Q: The target is thioredoxin from the Terrabacteria group: MKNVNLKEFQEELKQNELVLVDFYADWCGPCRMLAPVIQQVAAETQGKVKVLKVDVERERELAYIYNIASIPTLILFKNGKVVSEILGFRPKNVIINLIDQHA

The starting nanobody, numbered sequentially along its chain, is: QVQLVESGGGLVRPGGSLRLSCAASGSTSGILAMGWYRQAPGKQRELVARIFRNGRILYADSVKGRFTISRDNAKNAVYLQMNSLKPEDTAVYYCNAYDDSGGFSEYWGQGTQVTVSS

Predicted complex (target, then binder):
Amino acid sequence: MKNVNLKEFQEELKQNELVLVDFYADWCGPCRMLAPVIQQVAAETQGKVKVLKVDVERERELAYIYNIASIPTLILFKNGKVVSEILGFRPKNVIINLIDQHA
Amino acid sequence: QVQLVESGGGLVRPGGSLRLSCAASGSTSGILAMGWYRQAPGKQRELVARIFRNGRILYADSVKGRFTISRDNAKNAVYLQMNSLKPEDTAVYYCNAYDDSGGFSEYWGQGTQVTVSS
Repeated sequence: MKNVNLKEFQEELKQNELVLVDFYADWCGPCRMLAPVIQQVAAETQGKVKVLKVDVERERELAYIYNIASIPTLILFKNGKVVSEILGFRPKNVIINLIDQHA
Repeated sequence: QVQLVESGGGLVRPGGSLRLSCAASGSTSGILAMGWYRQAPGKQRELVARIFRNGRILYADSVKGRFTISRDNAKNAVYLQMNSLKPEDTAVYYCNAYDDSGGFSEYWGQGTQVTVSS
């Protein structure tokens, strides 16, 4: 899993068909609960989905571009376009099922 | 592809005002954000202001309260109203846009010179 700035985010969207992005902040309790779940998702989807993290406090342009109003927010990109969004904490199987629907 | 054309630069005395314009053309329906960067001689290009598709706005701290970005969606244009100009605002001002083509693409205009001098 990789924390990305705007330039790195752009590059990852160009290089990978499916990208899952975790928009988070360090002060966010539910974001901290989601972190180990996202690690499991990354491990189980290796080679299928690129998993990224965006710190909304550091990357405010990205948060504004994708209209992030609450955290955590997961966004799934396919070929650089938003195809799905999950708001708040969700267990691993919910996230995996979402990925499988677009794979 | 998006093409960006700036206008409105010039020479102005300290305390004066200028209004920059940037018109976007080409495939503009996918534009996510438009804004202004500036580059003074020997310095790195820096963000001045950006307006996002959802209407949110960011300003650099150095220009807050003096500069205003606005948008005309019918013309696919953004404007930068620059008031209370200072010599340190002297730079080439570049229009910039992001769109969702090719995953997340970035476009730049040619730049317009703003000079603030007595």

A: All structures and outcomes here come from comparing computer predictions, not from measurement.

Q: The binder's Phe104, in CDR3, rests against the target's helical residues Leu6, Gln10 and Ile65. Which way does F104L move binding?

A: Upward, in the prediction. Leu104 keeps the backbone hydrogen bond to Gln10 and trades Leu6 for the target's Phe9, while the binder's Tyr98 gains contact with Ile65. The smaller hydrophobic side chain probably fits better. This becomes the template, the best design so far, on which trials build.

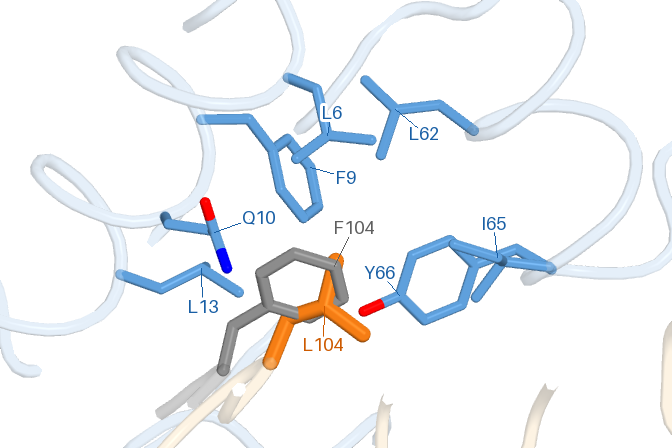
F104L near target Leu6, Phe9, Gln10 and Ile65, with the old side chain gray, the new one orange and the target's residues blue. The close-ups each come from a single predicted structure, whose polar contacts are dashed; a bond that most other predictions lack is treated as absent in the text.

Q: Next door, Gly103 grazes the target's Leu13 and Gly80. Is G103Y good or bad for binding?

A: Very bad, as modelled. Tyrosine lies against target Leu13, Lys14, Asn79 and Gly80, but the binder's Arg50 loses its packing on target Glu61. The ring may push the binder out of position.

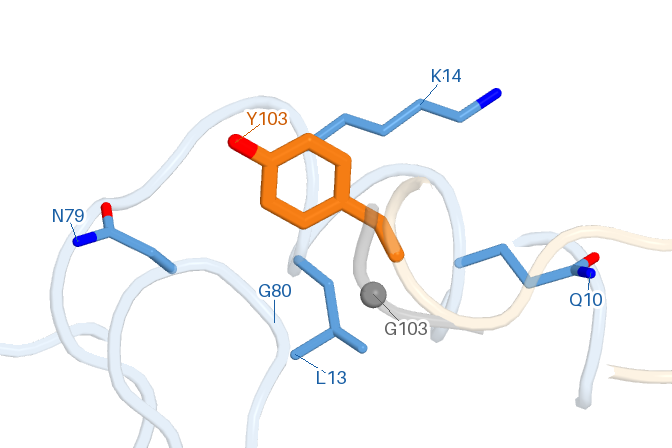
G103Y with target Leu13, Lys14, Asn79 and Gly80.

Q: In CDR2, Leu58 touches the target's Arg60, Glu61 and Tyr64. Does L58V strengthen binding?

A: Yes, stronger binding is predicted. Valine touches only Tyr64, while the binder's Leu32 gains target Tyr66. A shorter side chain may let the surfaces settle together. The template takes this mutation.

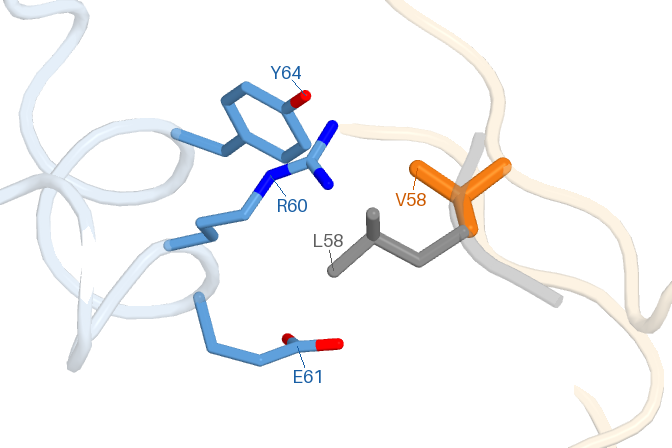
L58V with target Arg60, Glu61 and Tyr64.

Q: The binder's Arg50, in CDR2, forms a salt bridge with target Glu61. Does R50H give the target a stronger partner?

A: No, a much weaker one is expected. Only a hydrogen bond to Glu61 remains. Histidine is shorter and mostly uncharged, so it probably complements the carboxylate poorly.

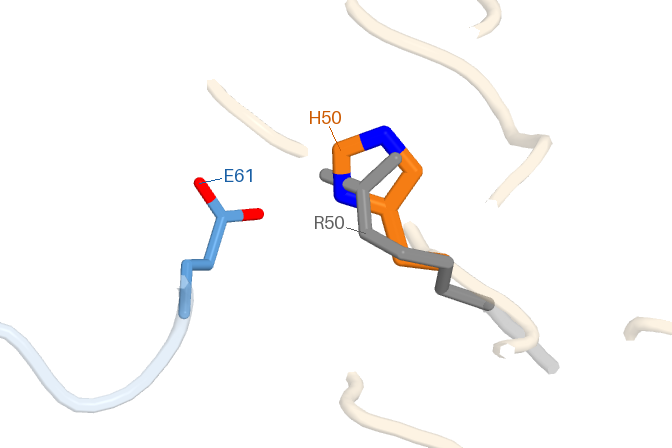
R50H with target Glu61.

Q: Asn54, also in CDR2, hydrogen-bonds to Asn67 in a target loop. How does N54L affect recognition?

A: Predicted recognition suffers. Leucine still touches Asn67, without the hydrogen bond. A bulky hydrophobic group may sit poorly beside this polar residue.

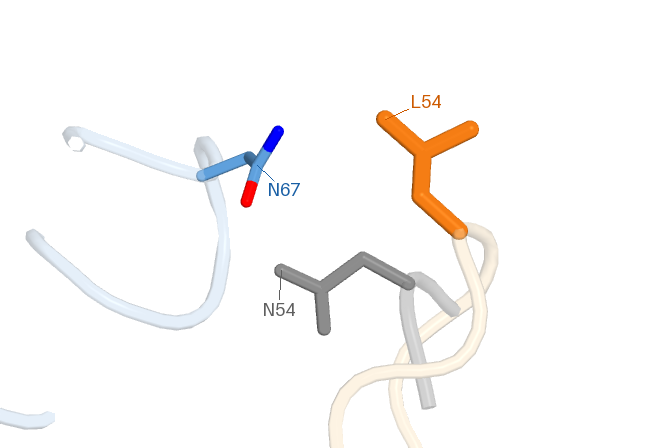
N54L with target Asn67.

Q: Phe52, in CDR2, lies on the target's Tyr64 and Ile65, and Leu104 on its Phe9, Gln10 and Ile65. Is F52S+L104F likely to make the binder stickier?

A: No, far less sticky by prediction, with no reliable docking. The starting design accommodates Phe104, so losing the ring at 52 is the likelier cause, though this trial cannot separate them.

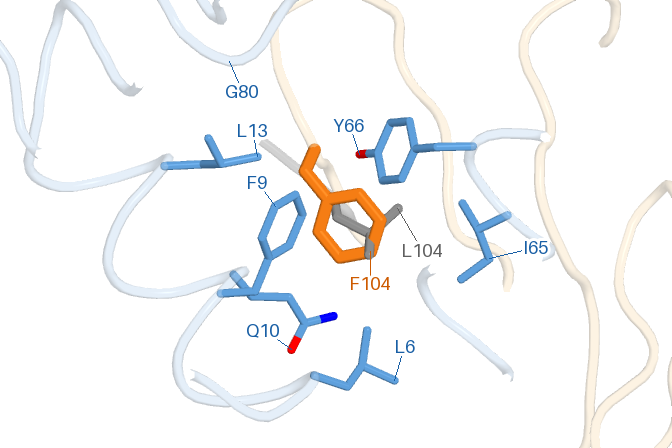
L104F, one of the two mutations, with target Phe9, Gln10 and Ile65.

Q: Where does F52L alone, at that contact with target Tyr64 and Ile65, move binding?

A: Downward, in the model. Leucine keeps Tyr64 but loses Ile65. New hydrogen bonds, from binder Tyr37 and Tyr98 to target Glu61 and from binder Arg56 to target Asn67, apparently cannot replace the ring's broad packing.

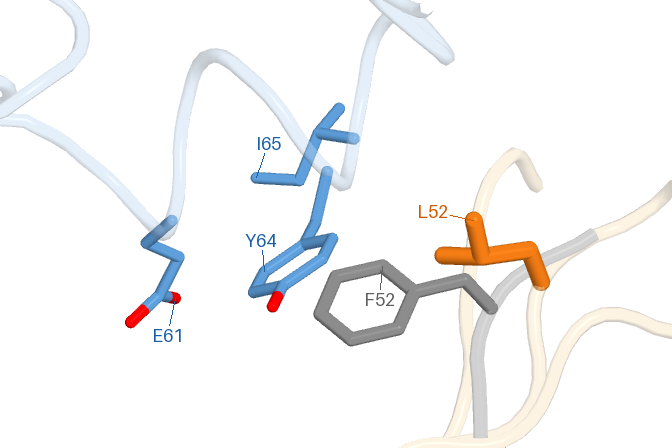
F52L with target Glu61, Tyr64 and Ile65.

Q: Asp100, in CDR3, forms a salt bridge with Lys81 on a target strand. Is D100T good or bad?

A: Very bad for predicted binding, and the complex becomes uncertain. Threonine lacks the negative charge, which may matter beside Lys81, and its branching may also disturb the loop.

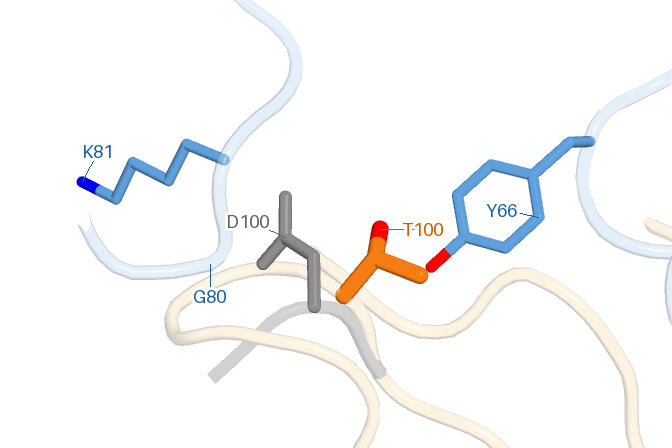
D100T with target Tyr66, Gly80 and Lys81.

Q: Arg50 pairs with target Glu61, and Gly103 skims target Leu13, Tyr66 and Gly80. Does R50K+G103A bring stronger binding?

A: No, computed binding weakens sharply. Lysine keeps the salt bridge, and alanine presses on target Leu13 and Lys14. Either lysine's different geometry or crowding at 103 could be responsible.

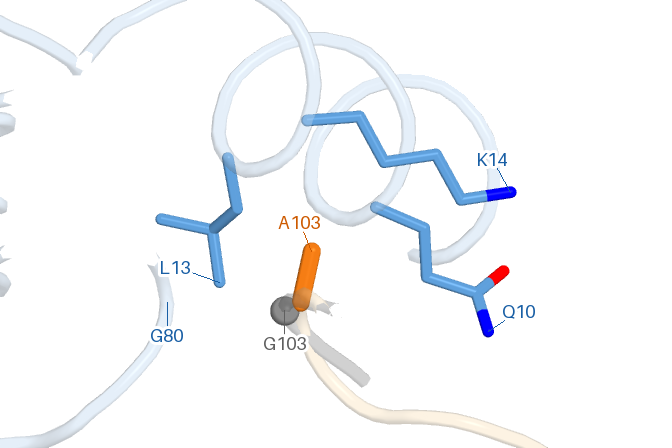
G103A, one of the two mutations, with target Gln10, Leu13, Lys14 and Gly80.

Q: Leu32, in CDR1, sits against the target's Ile65 and Tyr66. Does L32F make a stronger partner?

A: No, a far weaker one is predicted, with no trustworthy binding arrangement. The ring is probably too large for the space against this helix.

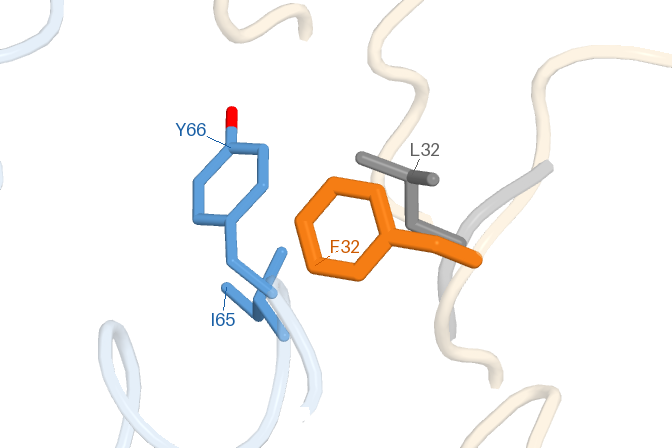
L32F laid onto the earlier design's pose, with target Ile65 and Tyr66.

Q: Leu104 nestles among the target's Phe9, Gln10 and Ile65. What does L104E do to recognition?

A: Modelled recognition suffers badly, and the binder finds no convincing placement. Burying a charge beside Phe9 and Ile65 is probably costly.

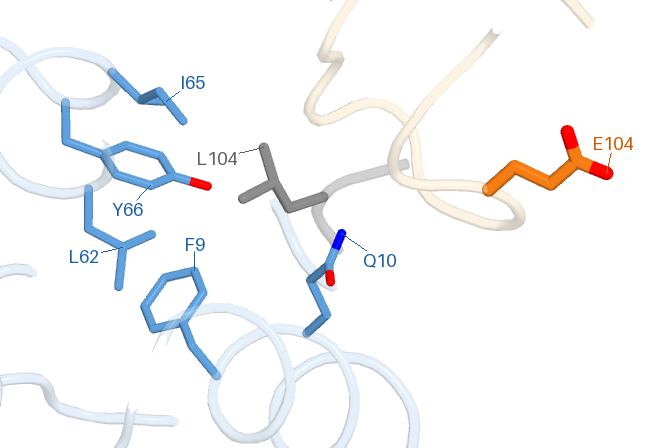
L104E laid onto the earlier design's pose, with target Phe9, Gln10 and Ile65.

Q: Asn54 hydrogen-bonds to target Asn67, and its CDR2 neighbour Arg56 leans on target Tyr64. Is N54A+R56Q likely to be stickier?

A: Yes, it is predicted to be stickier. Ala54 touches Asn67, while Gln56 keeps Tyr64 and takes over the hydrogen bond to Asn67. A small residue at 54 may ease the fit, but this trial alone cannot assign credit. Both mutations join the template.

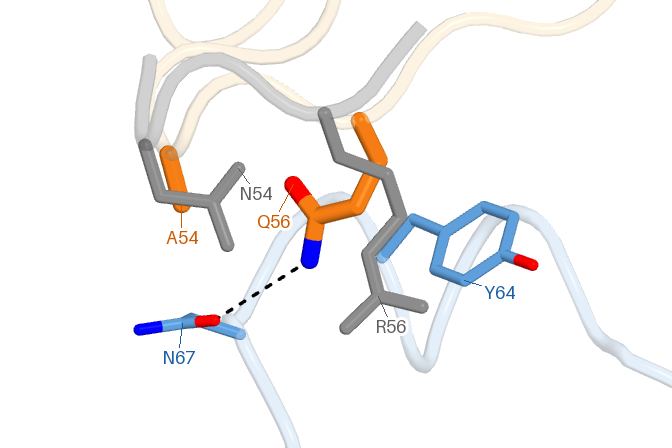
N54A+R56Q with target Tyr64 and Asn67.

Q: In this template, Gly103 lightly brushes target Gln10, Leu13 and Gly80. Which way does G103Y move binding here?

A: Steeply downward again, in the prediction. Tyrosine reaches target Leu13, Lys14, Asn79 and Gly80, while the binder's Leu32 loses target Tyr66. Added contacts here seem to come at the expense of the fit elsewhere.

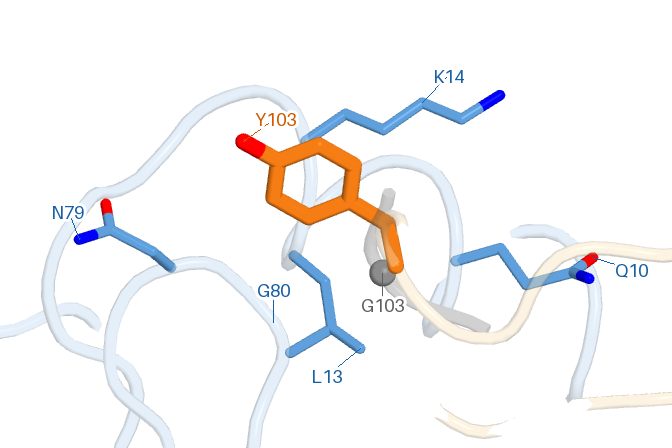
G103Y with target Leu13, Lys14, Asn79 and Gly80.

Q: Gln56 rests on target Tyr64 and hydrogen-bonds to target Asn67. Good or bad: Q56F?

A: Bad, as computed. Phenylalanine keeps Tyr64 but has no hydrogen bond to Asn67. A rigid, nonpolar ring may suit this partly polar spot less than a flexible side chain.

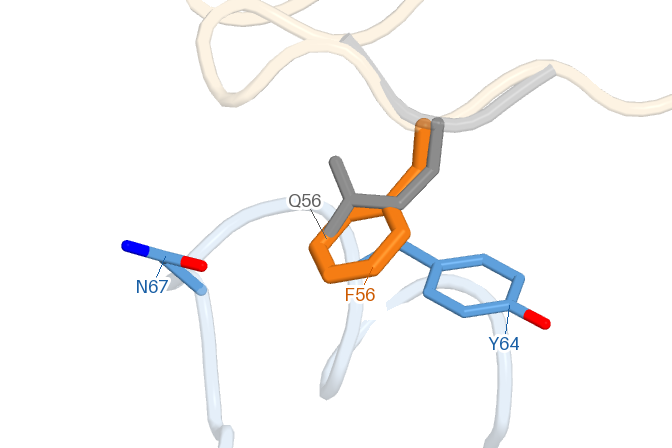
Q56F with target Tyr64 and Asn67.

Q: Phe52 covers target Glu61, Tyr64 and Ile65, and Leu104 meets target Phe9, Gln10 and Ile65. Does F52K+L104A strengthen binding?

A: No, predicted binding weakens greatly, and no dependable complex emerges. Both mutations remove hydrophobic bulk around Ile65, so either or both could be the cause.

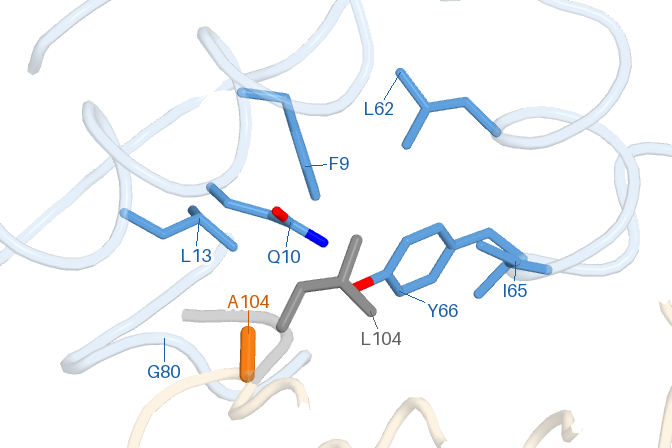
L104A, one of the two mutations, with target Phe9, Gln10 and Ile65.

Q: Gln56 spans target Tyr64 and Asn67. Does Q56R give a stronger partner?

A: No, a roughly equivalent one is expected, so the template keeps glutamine. Arginine holds Tyr64 without the hydrogen bond to Asn67, which therefore seems dispensable. Since this variant retains Ala54, the earlier paired gain probably comes mainly from N54A.

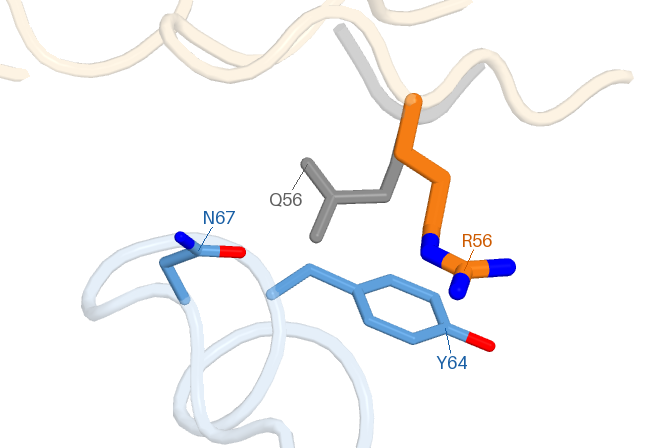
Q56R with target Tyr64 and Asn67.

Q: In CDR3, Tyr98 lies against target Leu6 and Ile65, while Asp100 now only grazes target Gly80 and Lys81. How does Y98I+D100V affect recognition?

A: Predicted recognition suffers severely, leaving the docking unresolved. The lost aromatic packing may matter, but D100T alone is similarly damaging, so the role of Tyr98 stays unclear.

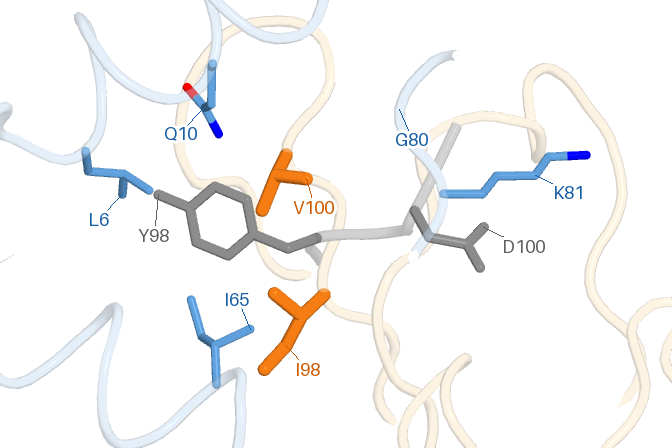
Y98I+D100V with target Leu6, Ile65, Gly80 and Lys81.

Q: Phe52 stretches across target Glu61, Tyr64 and Ile65. Is F52T likely to make the binder stickier?

A: No, much less sticky in the model. Threonine touches only Tyr64, although binder Tyr98 gains packing and a hydrogen bond with target Glu61, and Leu104 reaches target Tyr66. As with leucine, a smaller side chain seems to leave Ile65 poorly covered.

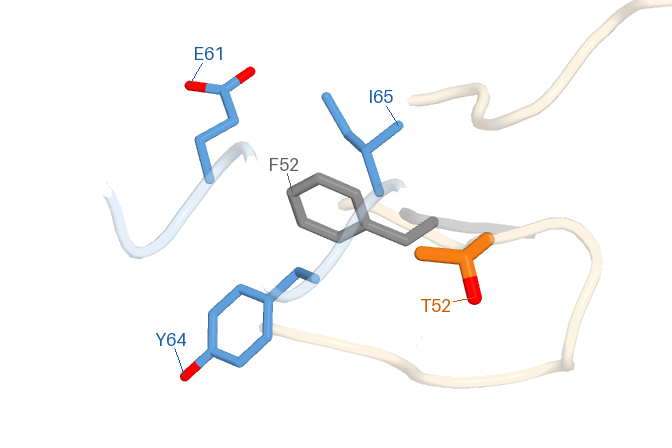
F52T with target Glu61, Tyr64 and Ile65.

Q: Which design is best overall?

A: The template carrying N54A+R56Q+L58V+F104L, which has a confidently modelled interface and is predicted to bind far better than the start: QVQLVESGGGLVRPGGSLRLSCAASGSTSGILAMGWYRQAPGKQRELVARIFRAGQIVYADSVKGRFTISRDNAKNAVYLQMNSLKPEDTAVYYCNAYDDSGGLSEYWGQGTQVTVSS

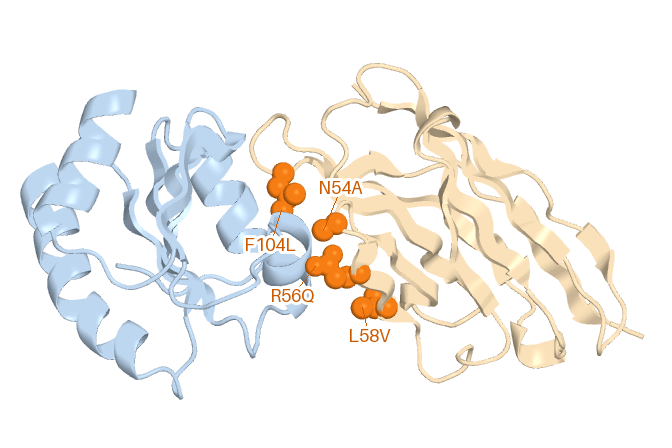
The final complex, with the target pale blue, the binder pale orange and side chains that differ from the start as orange spheres.

Q: What does this target want from a binder?

A: The predictions favor well-fitted hydrophobic cover around the target's Ile65. On the binder, that means an aromatic Phe52 across target Tyr64 and Ile65, and medium-sized leucines at 32 and 104. Tyr98 also packs here, though it is never changed alone.

Around that core, they favor Arg50 paired with target Glu61, and Asp100 near target Lys81, although that second salt bridge does not persist in every model. Small side chains do best at binder positions 54 and 58, with alanine and valine, and glycine is preferred at 103. Position 56 accepts a flexible polar residue, glutamine or arginine.

The predictions argue against rings at 32, 56 or 103, leucine at 54, a negative charge at 104, and smaller residues at 52. Extra contacts alone do not make a better design here, as fit appears to matter more.